# A helical minibinder against endoribonuclease YbeY

The starting design is a 66-residue minibinder that lays two helices across several strands and an adjoining loop of its target, endoribonuclease YbeY from Planctomycetota.

Target sequence: MPTLMNRDDATSDDDSSGGEPSEPPQPVPASEAVPVDVIDRTRQLRADECAFIQDGLIRLLGELQAACDRCVIEVVDDRRMSLLHGRWMNDPTPTDVLTFPMSAPDQPIDVDIAICLPEAERRSQELGHDRLRELLLYGLHGILHALGHDDHEPADYVRMHAEEDRLLEKIGLGGVFDSETPHQEGPRS

Starting binder: MSEAERQRIIARIYQLQEILETANMRIADIEYNEGTSPDGVAEYAIYEAKAAALKEEIERLERMLQ

Predicted starting complex, target first:
């Protein structure tokens, strides 16, 4: 059920009920509250679509058992991404995700992550997946980088994308990595 | 303090300086794109507080090396 609505009907995209439902997420005691904020600079996402990304990343942080002080997701278009990429990496070509870590890997996460909506649209069309699943993957990729994961070497790349696939499956979204595993290449960062 | 402790403190200072550079670049990007809009002012304050906290911790660590 790949509608990316944040449980419009208040139930049940968790219907892989064979495992225990790890919950509903409990009402969050302060110790589990993770401030994930989604800022859509494109103005093309509905509020429920932003909430889907936010809720998905909160669940993924829980699966990672990652302490998080602040995670800000900026949804941008190709132009904004090229400007950020050029200023940050001295490379103005568009990319899918750009990560601005503001915490050391041994500290609670404090990170800004820019994710590119047009790139997610292109990739999801190629892969036959929903664009919100793709945006969630980009956010997860940035979180893994903030935790100190690396994808510069081919073995690190494979390991990181396998971890991404595993985590997306755990929250009911299935892996994207298998669709994109050209041997030895095809970086997504 | 031991030499190992000294080296760990030095490595932490470099790590925090790198994060501070990131925060300062984000501040500059917000100023360039948002100006003085209410959203830009709120975002700016968050990153300024982060940069200030990083500077304070770096100074504390530097004093430990003296």

On binder helix 1, Ile19 and Thr22 rest along the target's Phe100–Ala104 stretch, while Arg26 pairs with target Glu74 and Asp112. On helix 2, Tyr47 and Lys50 both touch target Met102 and reach Asp112 and Asp110, respectively. All structures and binding changes here are computed predictions, not experimental observations.

## Helix 1 and the target's Met102 loop

Modeling suggests that Thr22Trp costs the binder affinity. Thr22 sits among target Trp88, Phe100 and Met102, where an indole probably lacks room. The variant has no reliably predicted placement, and the starting design remains the parent sequence.

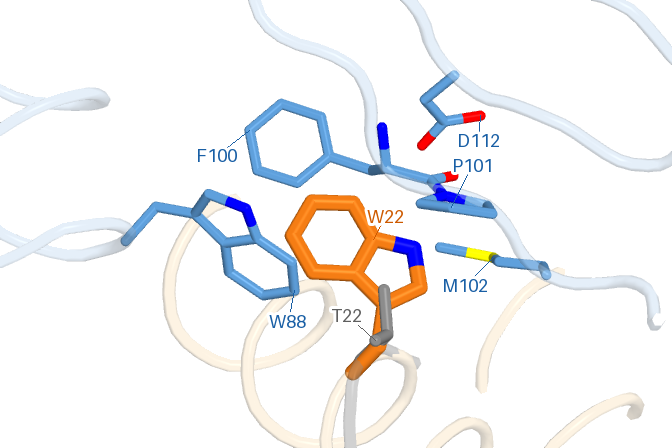
Thr22Trp overlaid on the parent pose near target Trp88, Phe100 and Met102, with the old side chain gray, the new one orange and target residues blue. Only one of the repeated predictions is pictured each time, with dashes for its possible hydrogen bonds; the text goes by what most predictions agree on, which may be fewer bonds.

The Ala23Phe variant is predicted to bind more weakly than the parent sequence. Ala23 only grazes target Met102, whereas the ring rests against it and the binder shifts. Contacts appear with target Pro101, Pro105 and His145, but the salt bridges to Glu74 and Arg80 and Thr22's contact with target Trp88 disappear, apparently a poor trade.

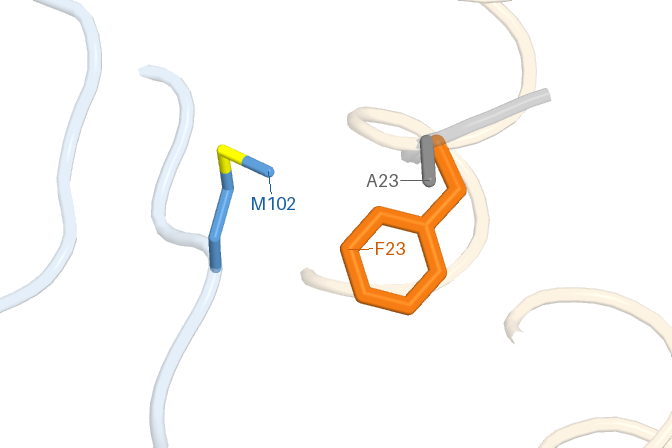
Ala23Phe beside target Met102.

The computed outcome of Thr22Glu is a large loss of binding. No dependable pose emerges, but placing a carboxylate among the threonine's nonpolar target neighbors would plausibly strip it of water without offering a countercharge.

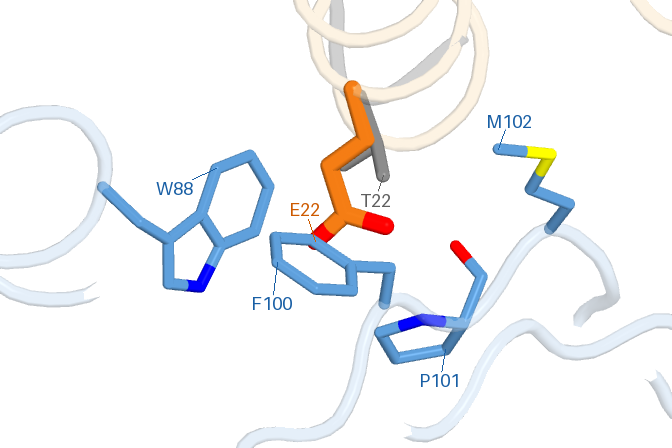
Thr22Glu overlaid on the parent pose, with target Trp88, Phe100 and Met102.

With Ala23Trp, modeling suggests a steep drop in affinity. The variant's placement is uncertain, though the space between the alanine's methyl and target Met102 seems too small for either aromatic side chain tried.

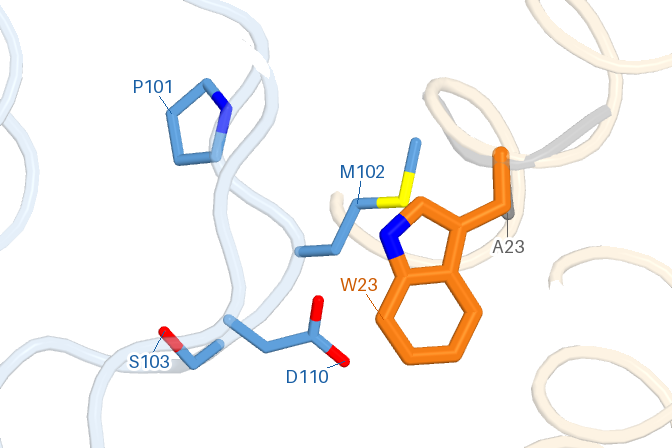
Ala23Trp overlaid on the parent pose, with target Pro101, Met102, Ser103 and Asp110.

Built from the still unchanged parent sequence, Ile19Pro is the weaker predicted binder. Ile19 lies against target Met102, Ser103 and Ala104, and the variant finds no convincing pose. Proline offers less nonpolar reach and lacks a backbone NH, so it may also distort helix 1.

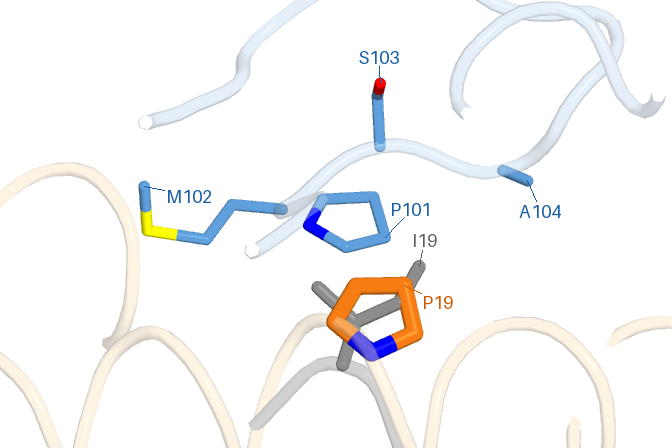
Ile19Pro beside target Pro101 through Ala104.

## The target's strands and the adjoining loop

The predicted outcome of Ile46Arg is a gain in binding. Like the isoleucine, the arginine lies against target Arg70, now bringing two positive charges together, so these contacts do not explain the gain. Acidic target residues on a nearby strand, Asp110 and Asp112, may compensate. Arg46 enters the parent sequence.

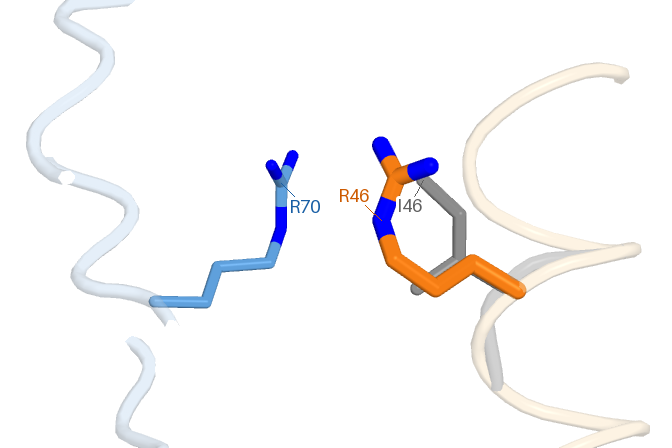
Ile46Arg beside target Arg70.

Modeling indicates that Tyr47Trp sharply lowers affinity. Tyr47 contacts target Met102 and hydrogen-bonds to Asp112, while the variant cannot be placed with confidence. The larger ring probably cannot reproduce that combination of fit and hydroxyl position.

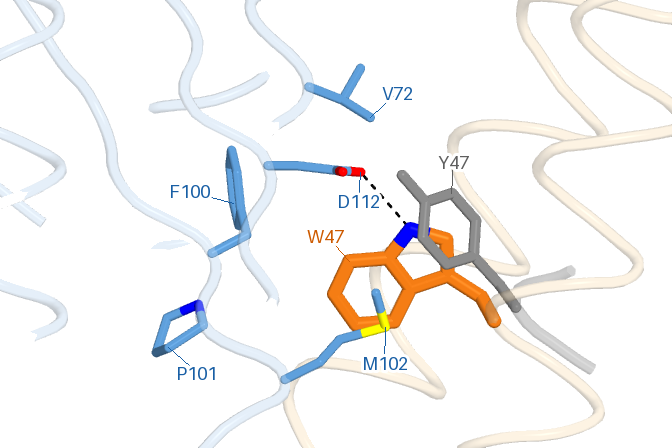
Tyr47Trp among target Val72, Phe100, Met102 and Asp112.

The Ile19Leu variant is expected to bind more strongly than the parent sequence, and replaces it. Leucine keeps the contacts with target Met102, Ser103 and Ala104 and adds Pro101. Moving the branch one carbon outward may fit this loop better, and leucine also favors helices. Meanwhile, binder Lys50 loses its hydrogen bond to the target's Met102 backbone and settles against Asp110.

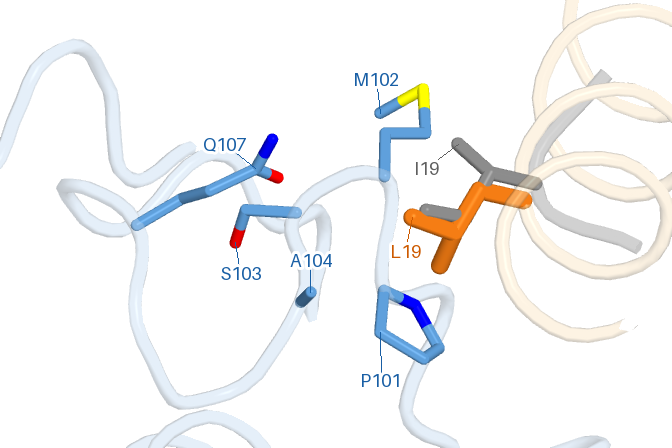
Ile19Leu along target Pro101 through Ala104, with Gln107.

The modeled result of Glu43Gln is a gain in binding. The glutamate by now only skims target Ile39 and Arg41, and the glutamine is similarly loose beside Arg70 and Val72. The benefit may be indirect, since binder Arg46 gains a hydrogen bond to the backbone of target Val111. Gln43 is carried forward.

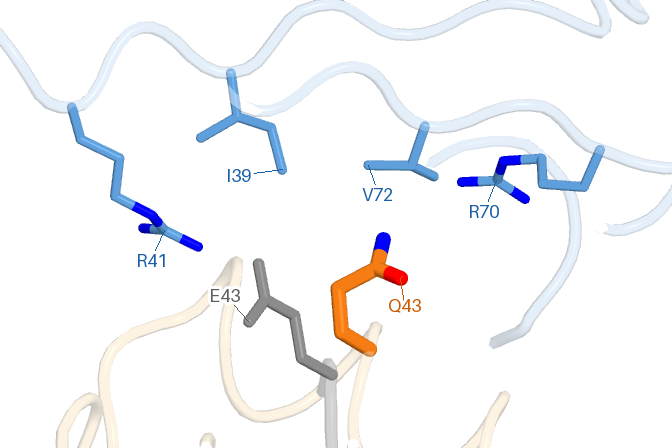
Glu43Gln near target Ile39, Arg41, Arg70 and Val72.

## The center of the interface

Upon Arg26Tyr, the binder is predicted to lose much of its affinity. Arg26 leans on target Phe100 and forms salt bridges with Glu74 and Asp112, despite the nearby Arg80. The variant has no trustworthy pose, and a neutral ring presumably cannot replace that charge pairing.

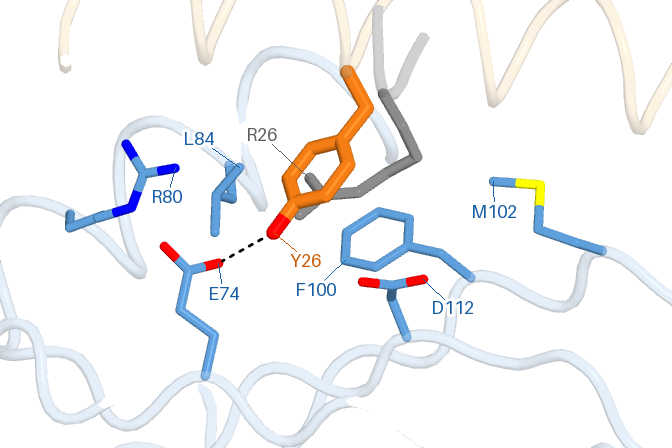
Arg26Tyr among target Glu74, Arg80, Phe100 and Asp112.

The Thr22Ile variant is a far weaker predicted binder than the parent sequence. Thr22 here touches target Phe100, Pro101 and Met102, and isoleucine exchanges Met102 for Trp88 as the pose shifts. Binder Ala23 and Lys50 lose packing contacts, although Glu34 and Arg46 find new partners. With tryptophan and glutamate also disfavored, small size seems to matter more here than hydrophobicity.

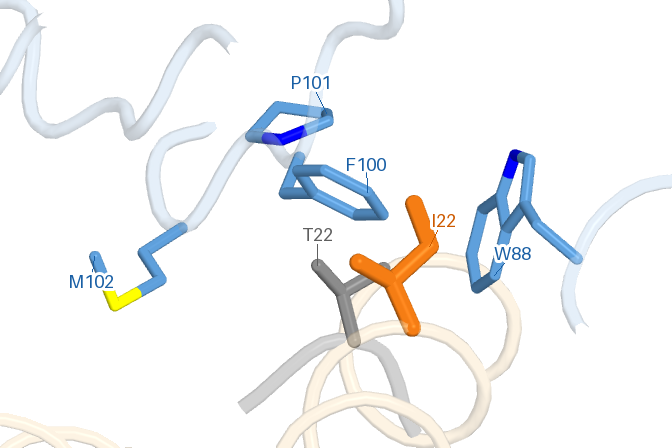
Thr22Ile with target Trp88, Phe100, Pro101 and Met102.

The computed outcome of Tyr47His is a loss of binding. Histidine still touches target Met102 and hydrogen-bonds to Asp112, but no longer nestles against that aspartate. The binder moves, perhaps to accommodate the shorter side chain, and its Leu19 loses contact with target Pro101.

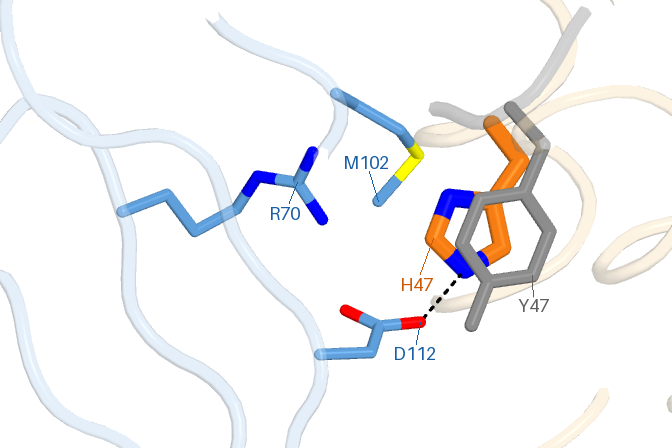
Tyr47His near target Arg70, Met102 and Asp112.

Modeling suggests that Leu19Tyr greatly weakens binding. Tyrosine hydrogen-bonds to the backbone of target Ser103 but gives up Pro101. Binder Lys50 regains its bond to the target backbone, yet Arg12 loses its salt bridge to target Asp106, and binder Thr22 and Ala23 each lose a contact. The bulky ring may be unseating its neighbors.

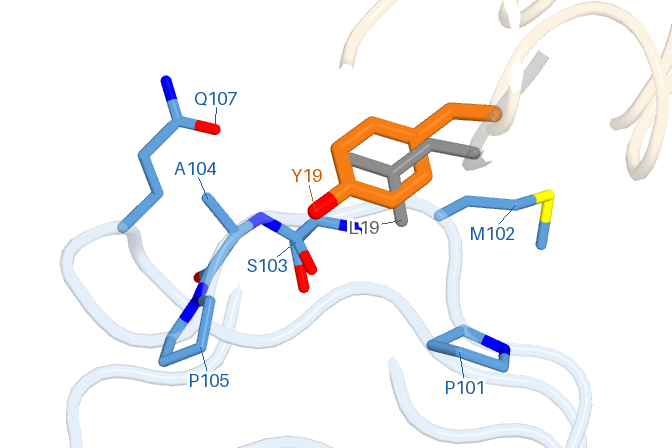
Leu19Tyr along target Pro101 through Pro105, with Gln107.

Made from the same parent sequence, Leu19Met is predicted to be much the weaker binder. Methionine retains target Met102 and Ser103 but loses Pro101 and Ala104. In the shifted pose, binder Thr22 and Arg46 part from target Pro101 and Val111, respectively. Leucine's branched shape appears to supply something that nonpolar character alone does not.

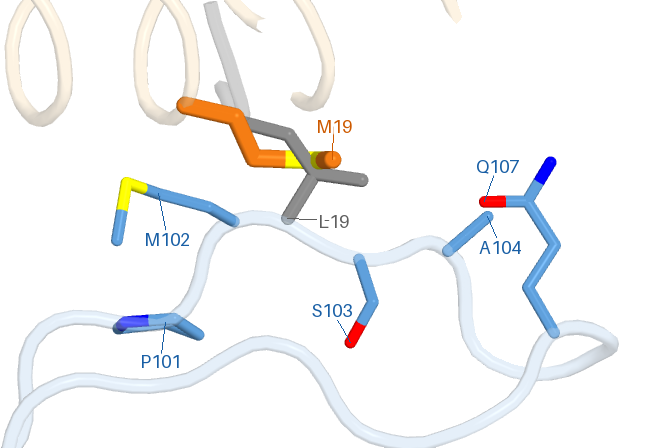
Leu19Met beside target Pro101 through Ala104, with Gln107.

## The charged rim

The predicted outcome of Gly35Asp is a gain in binding. Gly35, in the binder's connecting loop, has no consistent target partner. Aspartate forms a salt bridge with target Arg41, and binder Asp39 comes to rest on target Ile39, which together probably secure this edge. Asp35 joins the parent sequence.

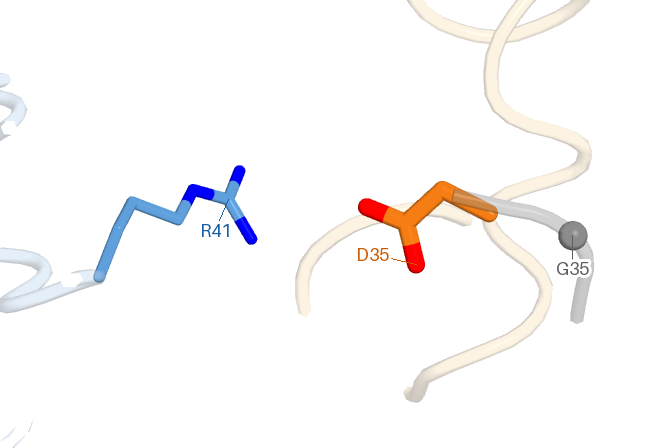
Gly35Asp beside target Arg41.

With Lys50Arg, modeling suggests that the binder retains about the same affinity. Arginine preserves the lysine's contact with target Met102 and salt bridge to Asp110, and adds a bridge to Asp69. Binder Arg46 also loses its like-charge approach to target Arg70. These favorable-looking changes do not explain the flat result, and Lys50 stays.

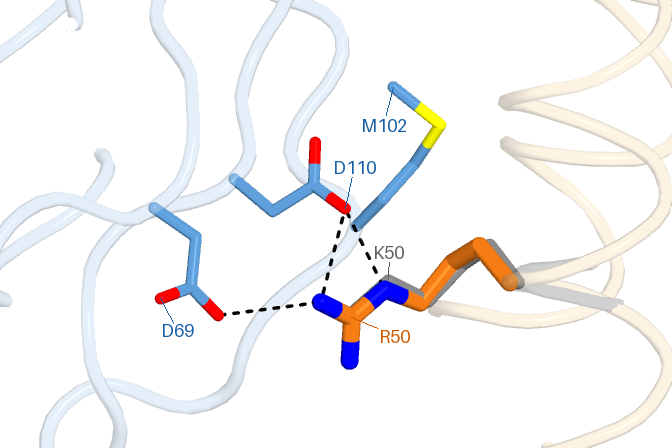
Lys50Arg with the parent binder overlaid on the variant's pose, near target Asp69, Met102 and Asp110.

## The interface as a whole

The best design of the series is Ile19Leu + Gly35Asp + Glu43Gln + Ile46Arg. It has a confidently modeled interface and is predicted to bind far better than the starting design.

Its sequence: MSEAERQRIIARIYQLQELLETANMRIADIEYNEDTSPDGVAQYARYEAKAAALKEEIERLERMLQ

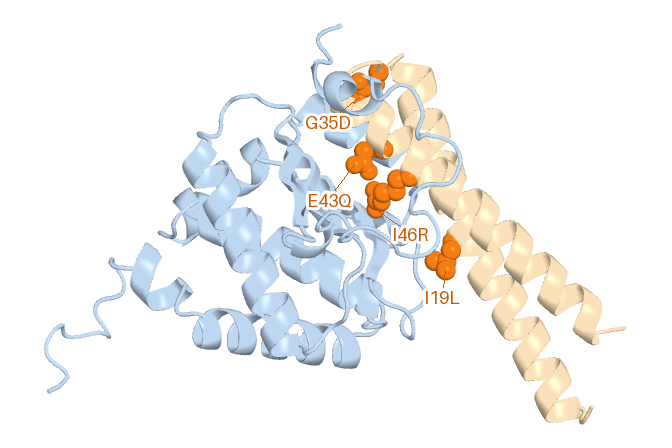
The final complex, with the target pale blue, the binder pale orange and side chains that differ from the start as orange spheres.

The predictions favor a close fit along the target's Phe100–Ala104 stretch, with leucine at binder position 19, a compact threonine at 22 and a small alanine at 23. Beside this patch they favor binder Arg26 paired with target Glu74 and Asp112, and binder Tyr47 touching target Met102 while hydrogen-bonding to Asp112.

Around that center, the preferred binder has arginine at 46, which in the final model forms salt bridges with target Asp110 and Asp112. It also has neutral glutamine at 43, aspartate at 35 facing target Arg41, and either lysine or arginine at 50 facing target Asp110.

The predictions argue against larger side chains at 22 or 23, against proline, tyrosine or methionine at 19, against tyrosine at 26, and against tryptophan or histidine at 47. A new contact in the center seems to be worth little when it displaces those around it.